Reshaping a minibinder for a VapC9 PIN-like domain

The target is a VapC9 PIN-like domain-containing protein from the Asgard group.

Target sequence: MVTVQIILDTNIPVLAIEGNFHLHEELERLISQKHEIVFLSACLREMDIIETKGRKLSRAIQLARKILEQIKIIEYDPPDITNVDDIILSYAKKHRPNCVVVTNDKGLKRKLRKEMIPVIFVKTLDHFELIGSID

Starting binder sequence: NPEEEADDRQDERDLREFERFVAENFARRARSSSPSERERLTLDMLFALGRFLGLVFGRRARRAANQ

Here is the predicted structure of the unmutated complex.
């Protein structure tokens, strides 16, 4: 039995600023298969840019590192691709249809769907939409 | 600068709330043997981090835009 990889777009954690965000509940509703939530290493590096922005954030950064140690990080650094969205696309092309990308970005959704990659699109903080088929 | 000082006080309050939430959720996670519950608690902490950073950088961006 193949475990479905749920690939989180970098922006997904930031959506919590806009209110109640029920990611886990929505993922359980939309995905019946055995699954695991992953980040790509490129998404983690984008978060590290925040680390250099302020002296006051050192306590927060230490906590962030503890939290991130508990999440599965996929080391994926394809040559000649530097744009994070394109790195996500490249990875998901290799794993479709046994993966799904979670995003609120219409541009990334369009790129993913053009390649027949399943997408969970965040329409509102408490309503996600599965587009395509996960196998 | 009074606006900057008010923002710093609010940043500190938000950081303390984030720290408290993370400590509580790590404690719950340590007691749980359910993989799904451990995953939920970890995601909750990740999202709390996103919320905290959004609040702090949102205040800084608004202040910078007013200059």
């Amino acid at each position: 039995m193949v475990t479905v990889q749920i690939i989180l777009d970098t922006n997904i954690p930031v959506l919590a600023i806009e209110g109640n965000f029920h990611l886990h509940e929505e993922l359980e509703r939309l995905i019946s298969q055995k699954h695991e939530i992953v980040f790509l290493s490129a998404c983690l590096r984008e978060m590290d840019i925040i680390e250099t922005k302020g002296r006051k954030l050192s306590r927060a950064i230490q906590l962030a590192r503890k939290i991130l140690e508990q999440i599965k990080i996929i080391e994926y650094d394809p040559p000649d691709i530097t744009n994070v969205d394109d790195i996500i696309l490249s990875y998901a092309k290799k794993h479709r249809p046994n993966c799904v990308v979670v995003t609120n970005d219409k541009g990334l959704k369009r790129k993913l769907r053009k390649e027949m990659i399943p997408v969970i699109f965040v329409k509102t903080l408490d309503h996600f939409e599965l587009i395509g088929s996960i196998d | 600068n009074p606006e900057e000082e008010a923002d710093d006080r609010q940043d500190e309050r938000d950081l303390r709330e984030f720290e408290r939430f993370v400590a509580e959720n790590f404690a719950r996670r340590a007691r749980s043997s359910s993989p799904s519950e451990r995953e939920r608690l970890t995601l909750d902490m990740l999202f709390a981090l996103g919320r905290f950073l959004g609040l702090v950088f949102g205040r800084r961006a608004r202040r910078a835009a007013n200059q």

All structures and binding outcomes here are computed predictions, not measurements.

Problem. The binder receives glutamine in place of Glu12, tryptophan in place of Phe26, valine in place of Leu43 and leucine in place of Phe47. In that order, the old residues contact target Arg59; Lys66, Ile67 and Gln70; His24 and Ile37; and a nonpolar patch including Ile12 and Phe21. What happens to binding?

Solution. Predicted binding is severely impaired, and no reliable complex emerges. Losing a salt bridge while resizing three hydrophobic side chains may spoil the fit, but no single substitution can be blamed. The starting sequence remains the working design.

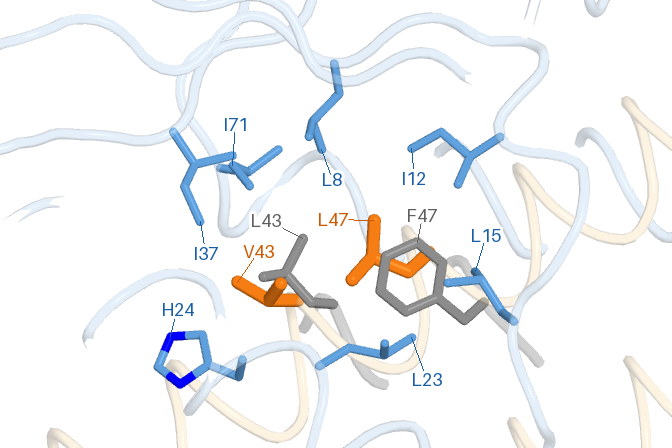
Leucine in place of Phe47 and valine in place of Leu43, near target Ile12, His24 and Ile37, with old side chains gray, new ones orange and target residues blue. Only one of the repeated predictions is pictured each time, with dashes for its possible hydrogen bonds; some don't hold up in repeat predictions, and the text doesn't count them.

Problem. Binder Ser36, in the second helix, hydrogen-bonds to target His24. Would aspartate in its place make it bind any differently?

Solution. Yes, it is predicted to bind more weakly. A hydrogen bond to His24 persists through the backbone, but the new carboxylate lies near target Glu28. Repulsion between the two negative charges is the likely cost, and Ser36 stays.

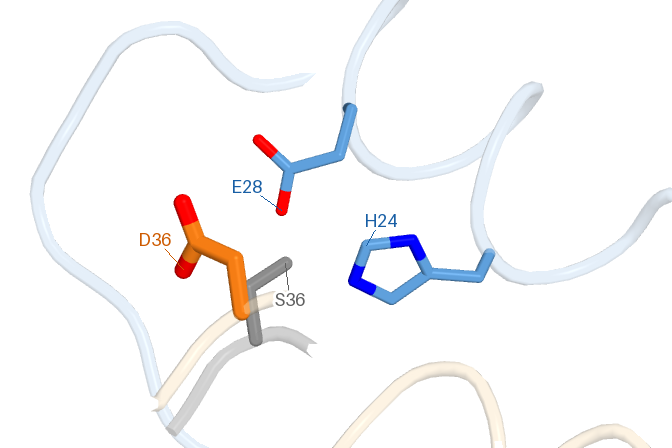
Aspartate in place of Ser36, with target His24 and Glu28.

Problem. Binder Leu15, in the first helix, rests against target Arg59 and Ala60. Predict how tryptophan in its place affects complex formation.

Solution. Complex formation is predicted to be strongly disfavoured, with the binder's placement left uncertain. The indole is probably too bulky to lie so close to the target helix. The binder keeps leucine.

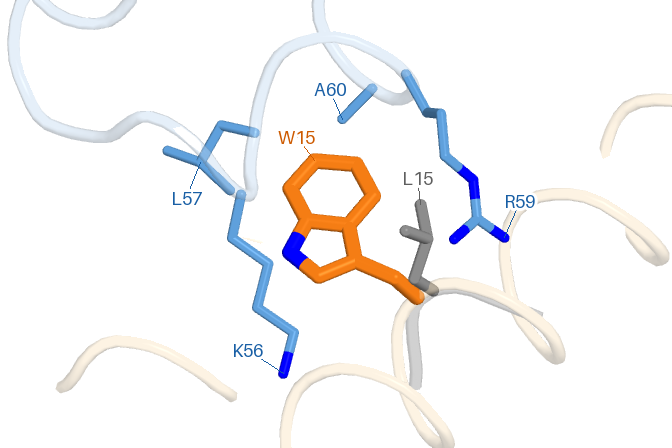
Tryptophan in place of Leu15, laid onto the earlier pose beside target Lys56, Leu57, Arg59 and Ala60.

Problem. Phe26, in the binder's first helix, lies against target Lys66, Ile67 and Gln70. Would binding be better or worse with tyrosine in its place?

Solution. Much worse, according to the prediction, which yields no dependable arrangement of the pair. Tyrosine adds only a hydroxyl, so the ring tip may lack room or a hydrogen-bonding partner for it. Tyrosine is dropped.

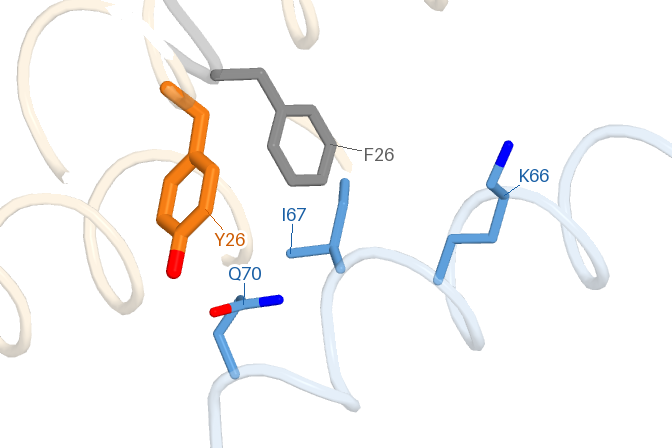
Tyrosine in place of Phe26, with target Lys66, Ile67 and Gln70.

Problem. This step puts leucine in place of Phe18, glutamine in place of Glu39, phenylalanine in place of Leu43 and arginine in place of Leu55. Phe18 touches target Leu63 and Ile67, Glu39 sits by target Glu28 and Ile37, Leu43 meets target His24 and Ile37, and Leu55 has no lasting contact. Does the binder stick better?

Solution. No, modelled binding worsens, and the set is discarded. Leu18 keeps target Leu63 but loses Ile67, Gln39 keeps target Ile37 without the charge conflict, and Phe43 meets target Leu8, Leu23 and Ile37. Lost packing or crowding may outweigh the electrostatic relief, though these effects are not separated.

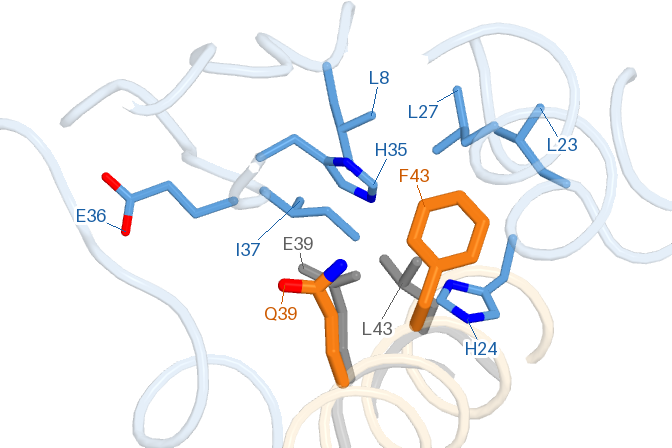
Glutamine in place of Glu39 and phenylalanine in place of Leu43, near target Leu8, Leu23, His24 and Ile37.

Problem. The binder takes isoleucine in place of Phe26, glycine in place of Arg29, leucine in place of Arg51 and isoleucine in place of Arg60. Phe26 covers target Lys66, Ile67 and Gln70, while the arginines respectively hydrogen-bond to target Gln70, touch Ile17 and graze Leu57. What is the effect on binding?

Solution. It is predicted to suffer greatly, leaving no trustworthy contacts to inspect. Glycine removes a hydrogen-bonding side chain and may loosen the first helix, but any of the four could contribute. None is kept.

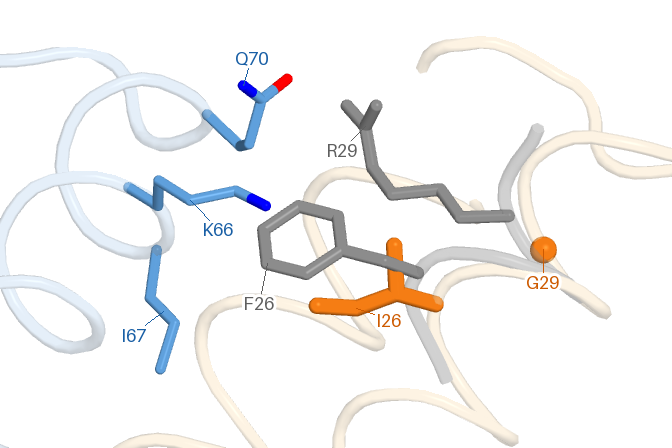
Isoleucine in place of Phe26 and glycine in place of Arg29, overlaid on the earlier pose with target Lys66, Ile67 and Gln70.

Problem. Binder Leu43 sits against target His24 and Ile37. Would phenylalanine in its place, with nothing else changed, alter binding?

Solution. Yes, weaker binding is expected. The ring retains both neighbours and also reaches target Leu8, so an added contact need not mean a better fit. This site seems to suit the shape of leucine, which stays.

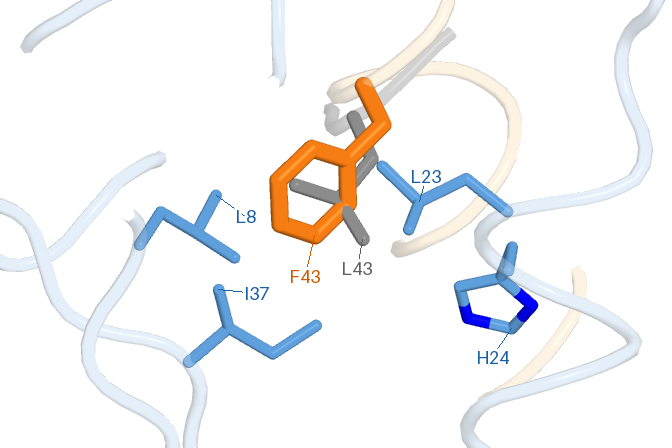
Phenylalanine in place of Leu43, with target Leu8, Leu23, His24 and Ile37.

Problem. Consider glutamine in place of Glu19, aspartate in place of Phe26, asparagine in place of Arg40 and histidine in place of Arg51. The old residues respectively contact target Arg59 and Leu63, the patch around Ile67, His24, and Ile17. Predict the effect on complex formation.

Solution. It is heavily disfavoured in the computation, and the binder finds no convincing position. Breaking the salt bridge to target Arg59 and putting a charge against nonpolar Ile67 are plausible causes, neither tested alone. The working design is unchanged.

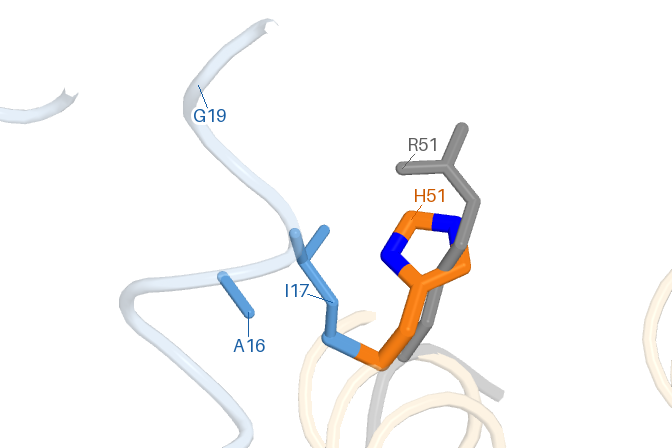
Histidine in place of Arg51, with target Ala16, Ile17 and Gly19.

Problem. Ala30, in the binder's first helix, makes no consistent contact with the target. Is binding better or worse with serine in its place?

Solution. Better, as modelled, and Ser30 joins the working design. Serine has no regular target partner either, so the contacts do not explain the gain.

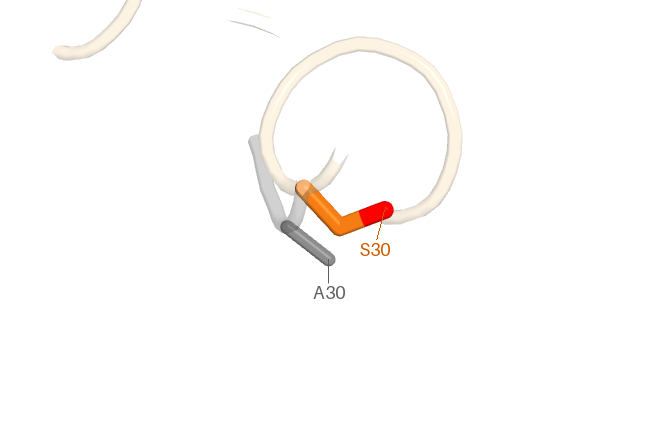
Serine in place of Ala30, with no target residue close enough to draw.

Problem. Leu49, in the binder's second helix, touches target Ala64. Does phenylalanine in its place help the binder stick?

Solution. Yes, predicted binding improves. The ring spans target Ala60, Ile61 and Ala64, where the small alanines probably leave room for a broad hydrophobic side chain. Phe49 is carried forward with Ser30.

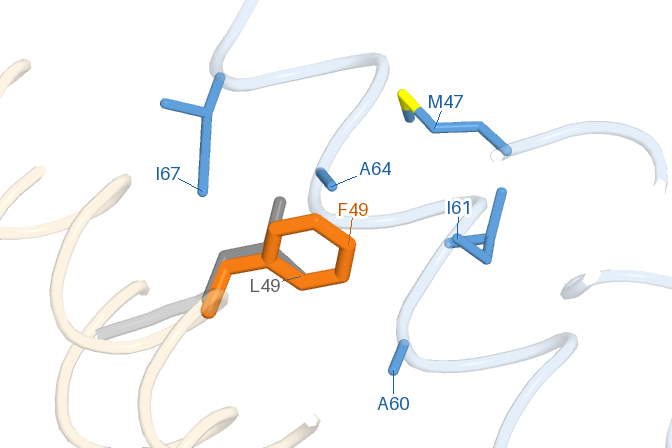
Phenylalanine in place of Leu49, near target Ala60, Ile61 and Ala64.

Problem. The second helix receives serine in place of Thr42, phenylalanine in place of Met45, tryptophan in place of Leu46 and leucine in place of Phe52. The old residues respectively touch target Ile71; Ile67; Phe39, Ile67, Leu68 and Ile71; and Ala60. How does binding respond?

Solution. Computed binding falls sharply, with no well-defined complex. Tryptophan may overfill the hydrophobic site around Leu46, although the other substitutions could also disturb packing. All four are set aside.

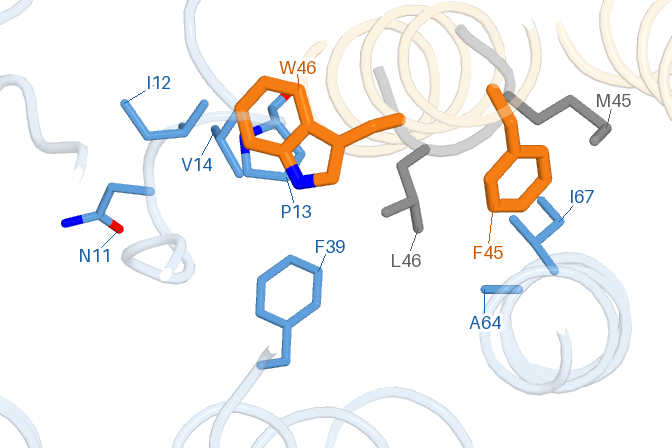
Tryptophan in place of Leu46 and phenylalanine in place of Met45, superimposed on the earlier pose near target Pro13, Phe39, Ala64 and Ile67.

Problem. This step brings methionine in place of Phe26, phenylalanine in place of Gly50, aspartate in place of Gly54 and leucine in place of Phe57. Phe26 meets target Lys66, Ile67 and Gln70, and Phe57 meets target Ile50 and Leu57. Gly50 only brushes target Pro13, and Gly54 has no stable partner. Would binding differ?

Solution. Yes, it is predicted to be stronger, and all four enter the working design. Phe50 lies against target Thr10 and Ile12. Asp54 touches target Pro13 and Leu15 and hydrogen-bonds to the Val14 backbone. Met26 retains only target Lys66, and binder Leu57 just grazes target Leu57.

Elsewhere, binder Arg29 trades its hydrogen bond to target Gln70 for bonds to the backbone of Lys66 and Ile67, and binder Glu12 loses its salt bridge to target Arg59. Replacing the glycines plausibly fills empty space and steadies the helix, but no substitution can be credited individually.

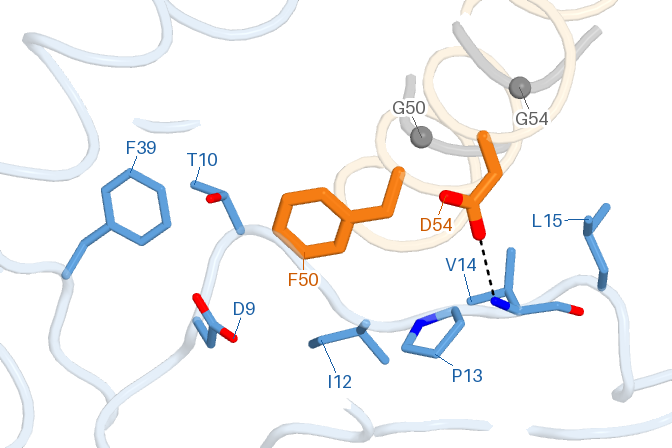
Phenylalanine in place of Gly50 and aspartate in place of Gly54, near target Thr10, Ile12, Pro13, Val14 and Leu15.

Problem. Binder Arg40 leans on target His24. Predict what alanine in its place does to complex formation.

Solution. It is expected to be essentially unaffected. Alanine still touches His24, suggesting that the long charged side chain is dispensable. Binder Met26 gains target Ile67, while Asp54 loses its hold on target Val14 and Leu15. Arg40 stays.

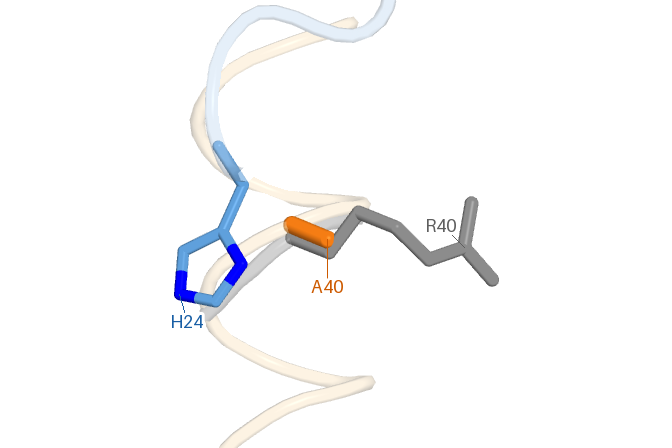
Alanine in place of Arg40, with target His24.

Problem. Binder Glu12 now forms a salt bridge with target Arg55 and touches Lys56. Would alanine in its place bind better or worse?

Solution. Neither: predicted binding is similar. Alanine loses the bridge and scarcely reaches Lys56. The ion pair may be worth little because water competes for both charges. Glu12 is retained.

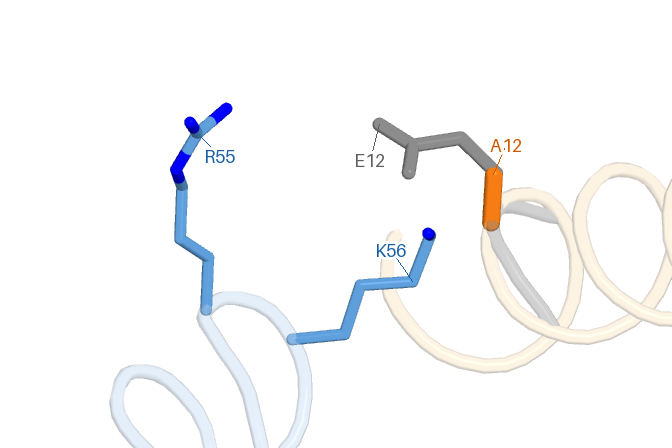
Alanine in place of Glu12, with target Arg55 and Lys56.

Problem. Binder Arg51 now rests on target Val14. Does lysine in its place make the binder stick better?

Solution. No, modelled binding stays roughly where it was. Lysine keeps the contact, probably because its hydrocarbon stem serves as arginine's does, although binder Asp54 loses its hydrogen bond to Val14. Arg51 remains.

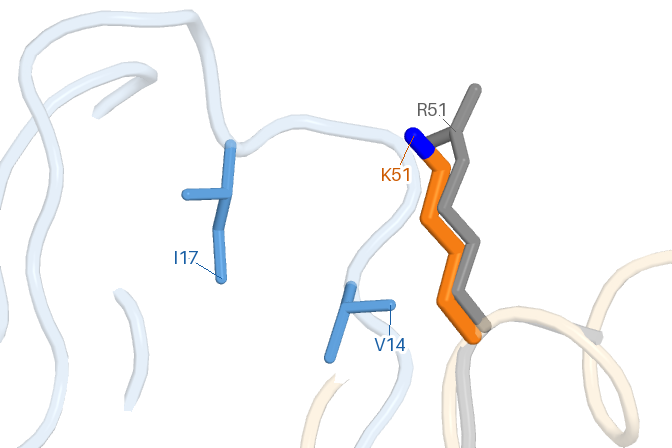
Lysine in place of Arg51, with target Val14 and Ile17.

Problem. Binder Phe18 now contacts target Ala60 and Leu63. What does leucine in its place do to binding?

Solution. It has little predicted effect. Leucine keeps only Leu63, so a smaller hydrophobic side chain appears sufficient here. The working design keeps Phe18.

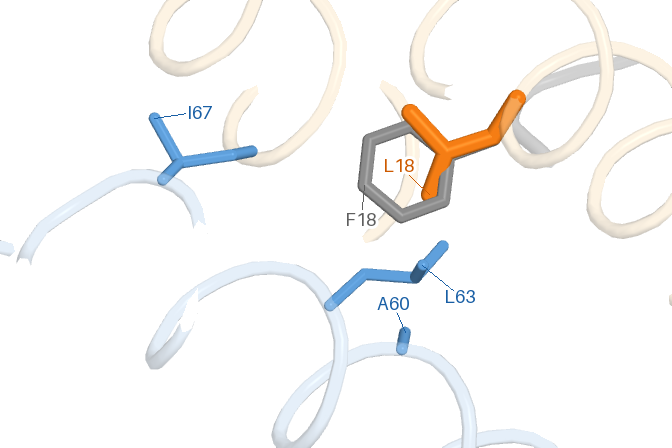
Leucine in place of Phe18, with target Ala60, Leu63 and Ile67.

Problem. Val56, in the binder's second helix, touches target Leu57. Would arginine in its place change how the binder holds the target?

Solution. Yes, the predicted hold is weaker. Arginine still touches Leu57, but amid other shifts binder Leu53 loses target Ile50, and binder Arg60 loses its hydrogen bond to the target Lys53 backbone. A long charged group may suit this nonpolar contact poorly and displace its neighbours. Val56 stays.

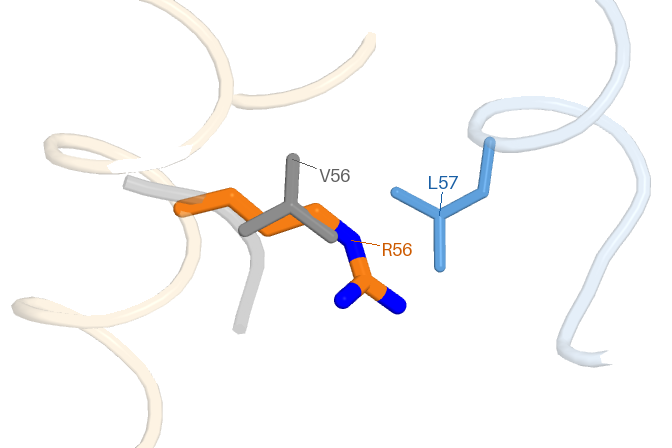
Arginine in place of Val56, with target Leu57.

Problem. Take lysine in place of Arg38, valine in place of Leu43, proline in place of Leu46 and leucine in place of Phe49. Arg38 skims target Gln70. The others respectively contact target Leu23, His24 and Ile37; Ile67, Leu68 and Ile71; and Ala60, Ile61 and Ala64. Predict the effect on complex formation.

Solution. It is predicted to be greatly disfavoured, with no credible bound arrangement. Proline probably disrupts the second helix while the smaller side chains reduce packing, though their shares are unknown. None is adopted.

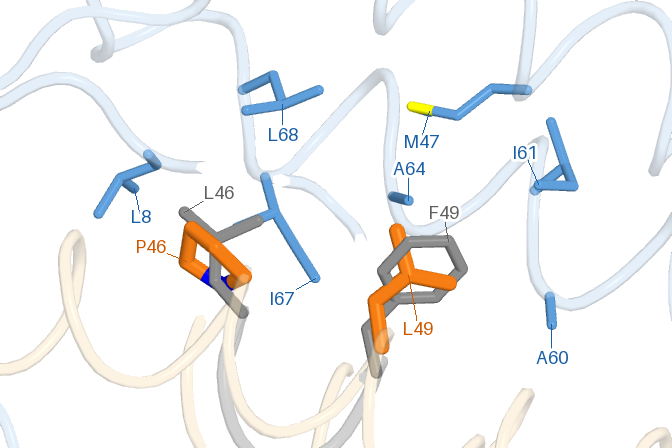
Leucine in place of Phe49 and proline in place of Leu46, laid onto the earlier pose near target Ala60, Ile61, Ala64, Ile67 and Leu68.

The best design overall carries Met26, Ser30, Phe49, Phe50, Asp54 and Leu57, and is predicted to bind far better than the starting one.

Final sequence: NPEEEADDRQDERDLREFERFVAENMARRSRSSSPSERERLTLDMLFAFFRFLDLVLGRRARRAANQ

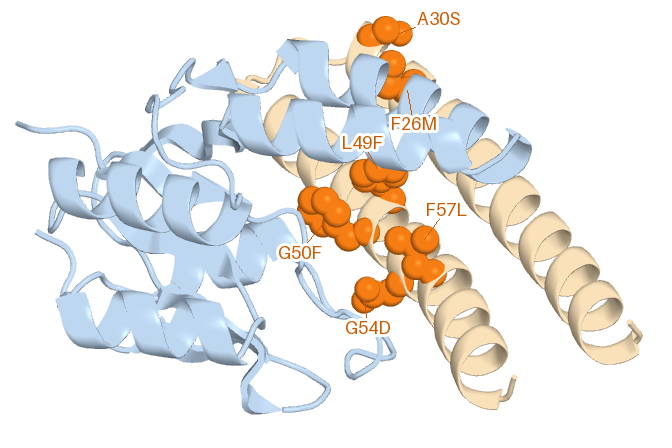
The whole final complex, with the target pale blue, the binder pale orange and side chains that differ from the start as orange spheres.

The predictions favour an intact second helix with a closely fitted hydrophobic face: leucine at binder position 43 against target Leu23 and Ile37, leucine at 46 against target Ile67, Leu68 and Ile71, and phenylalanine at 49 over target Ala60 and Ala64. They also favour Phe50 and Asp54 beside the target stretch from Thr10 to Leu15, though only as tested together with binder Met26 and Leu57.

On the first helix, the favoured design has leucine at 15, phenylalanine or leucine at 18, and methionine at 26, with Glu19 pairing with target Arg59 and Arg29 bonding to the target backbone. Binder positions 12 and 40 tolerate alanine, and 51 tolerates lysine. The predictions argue against extra bulk at binder positions 15 and 43, tyrosine at 26, a negative charge at 36 near target Glu28, arginine at 56 and, less directly, tryptophan or proline at 46.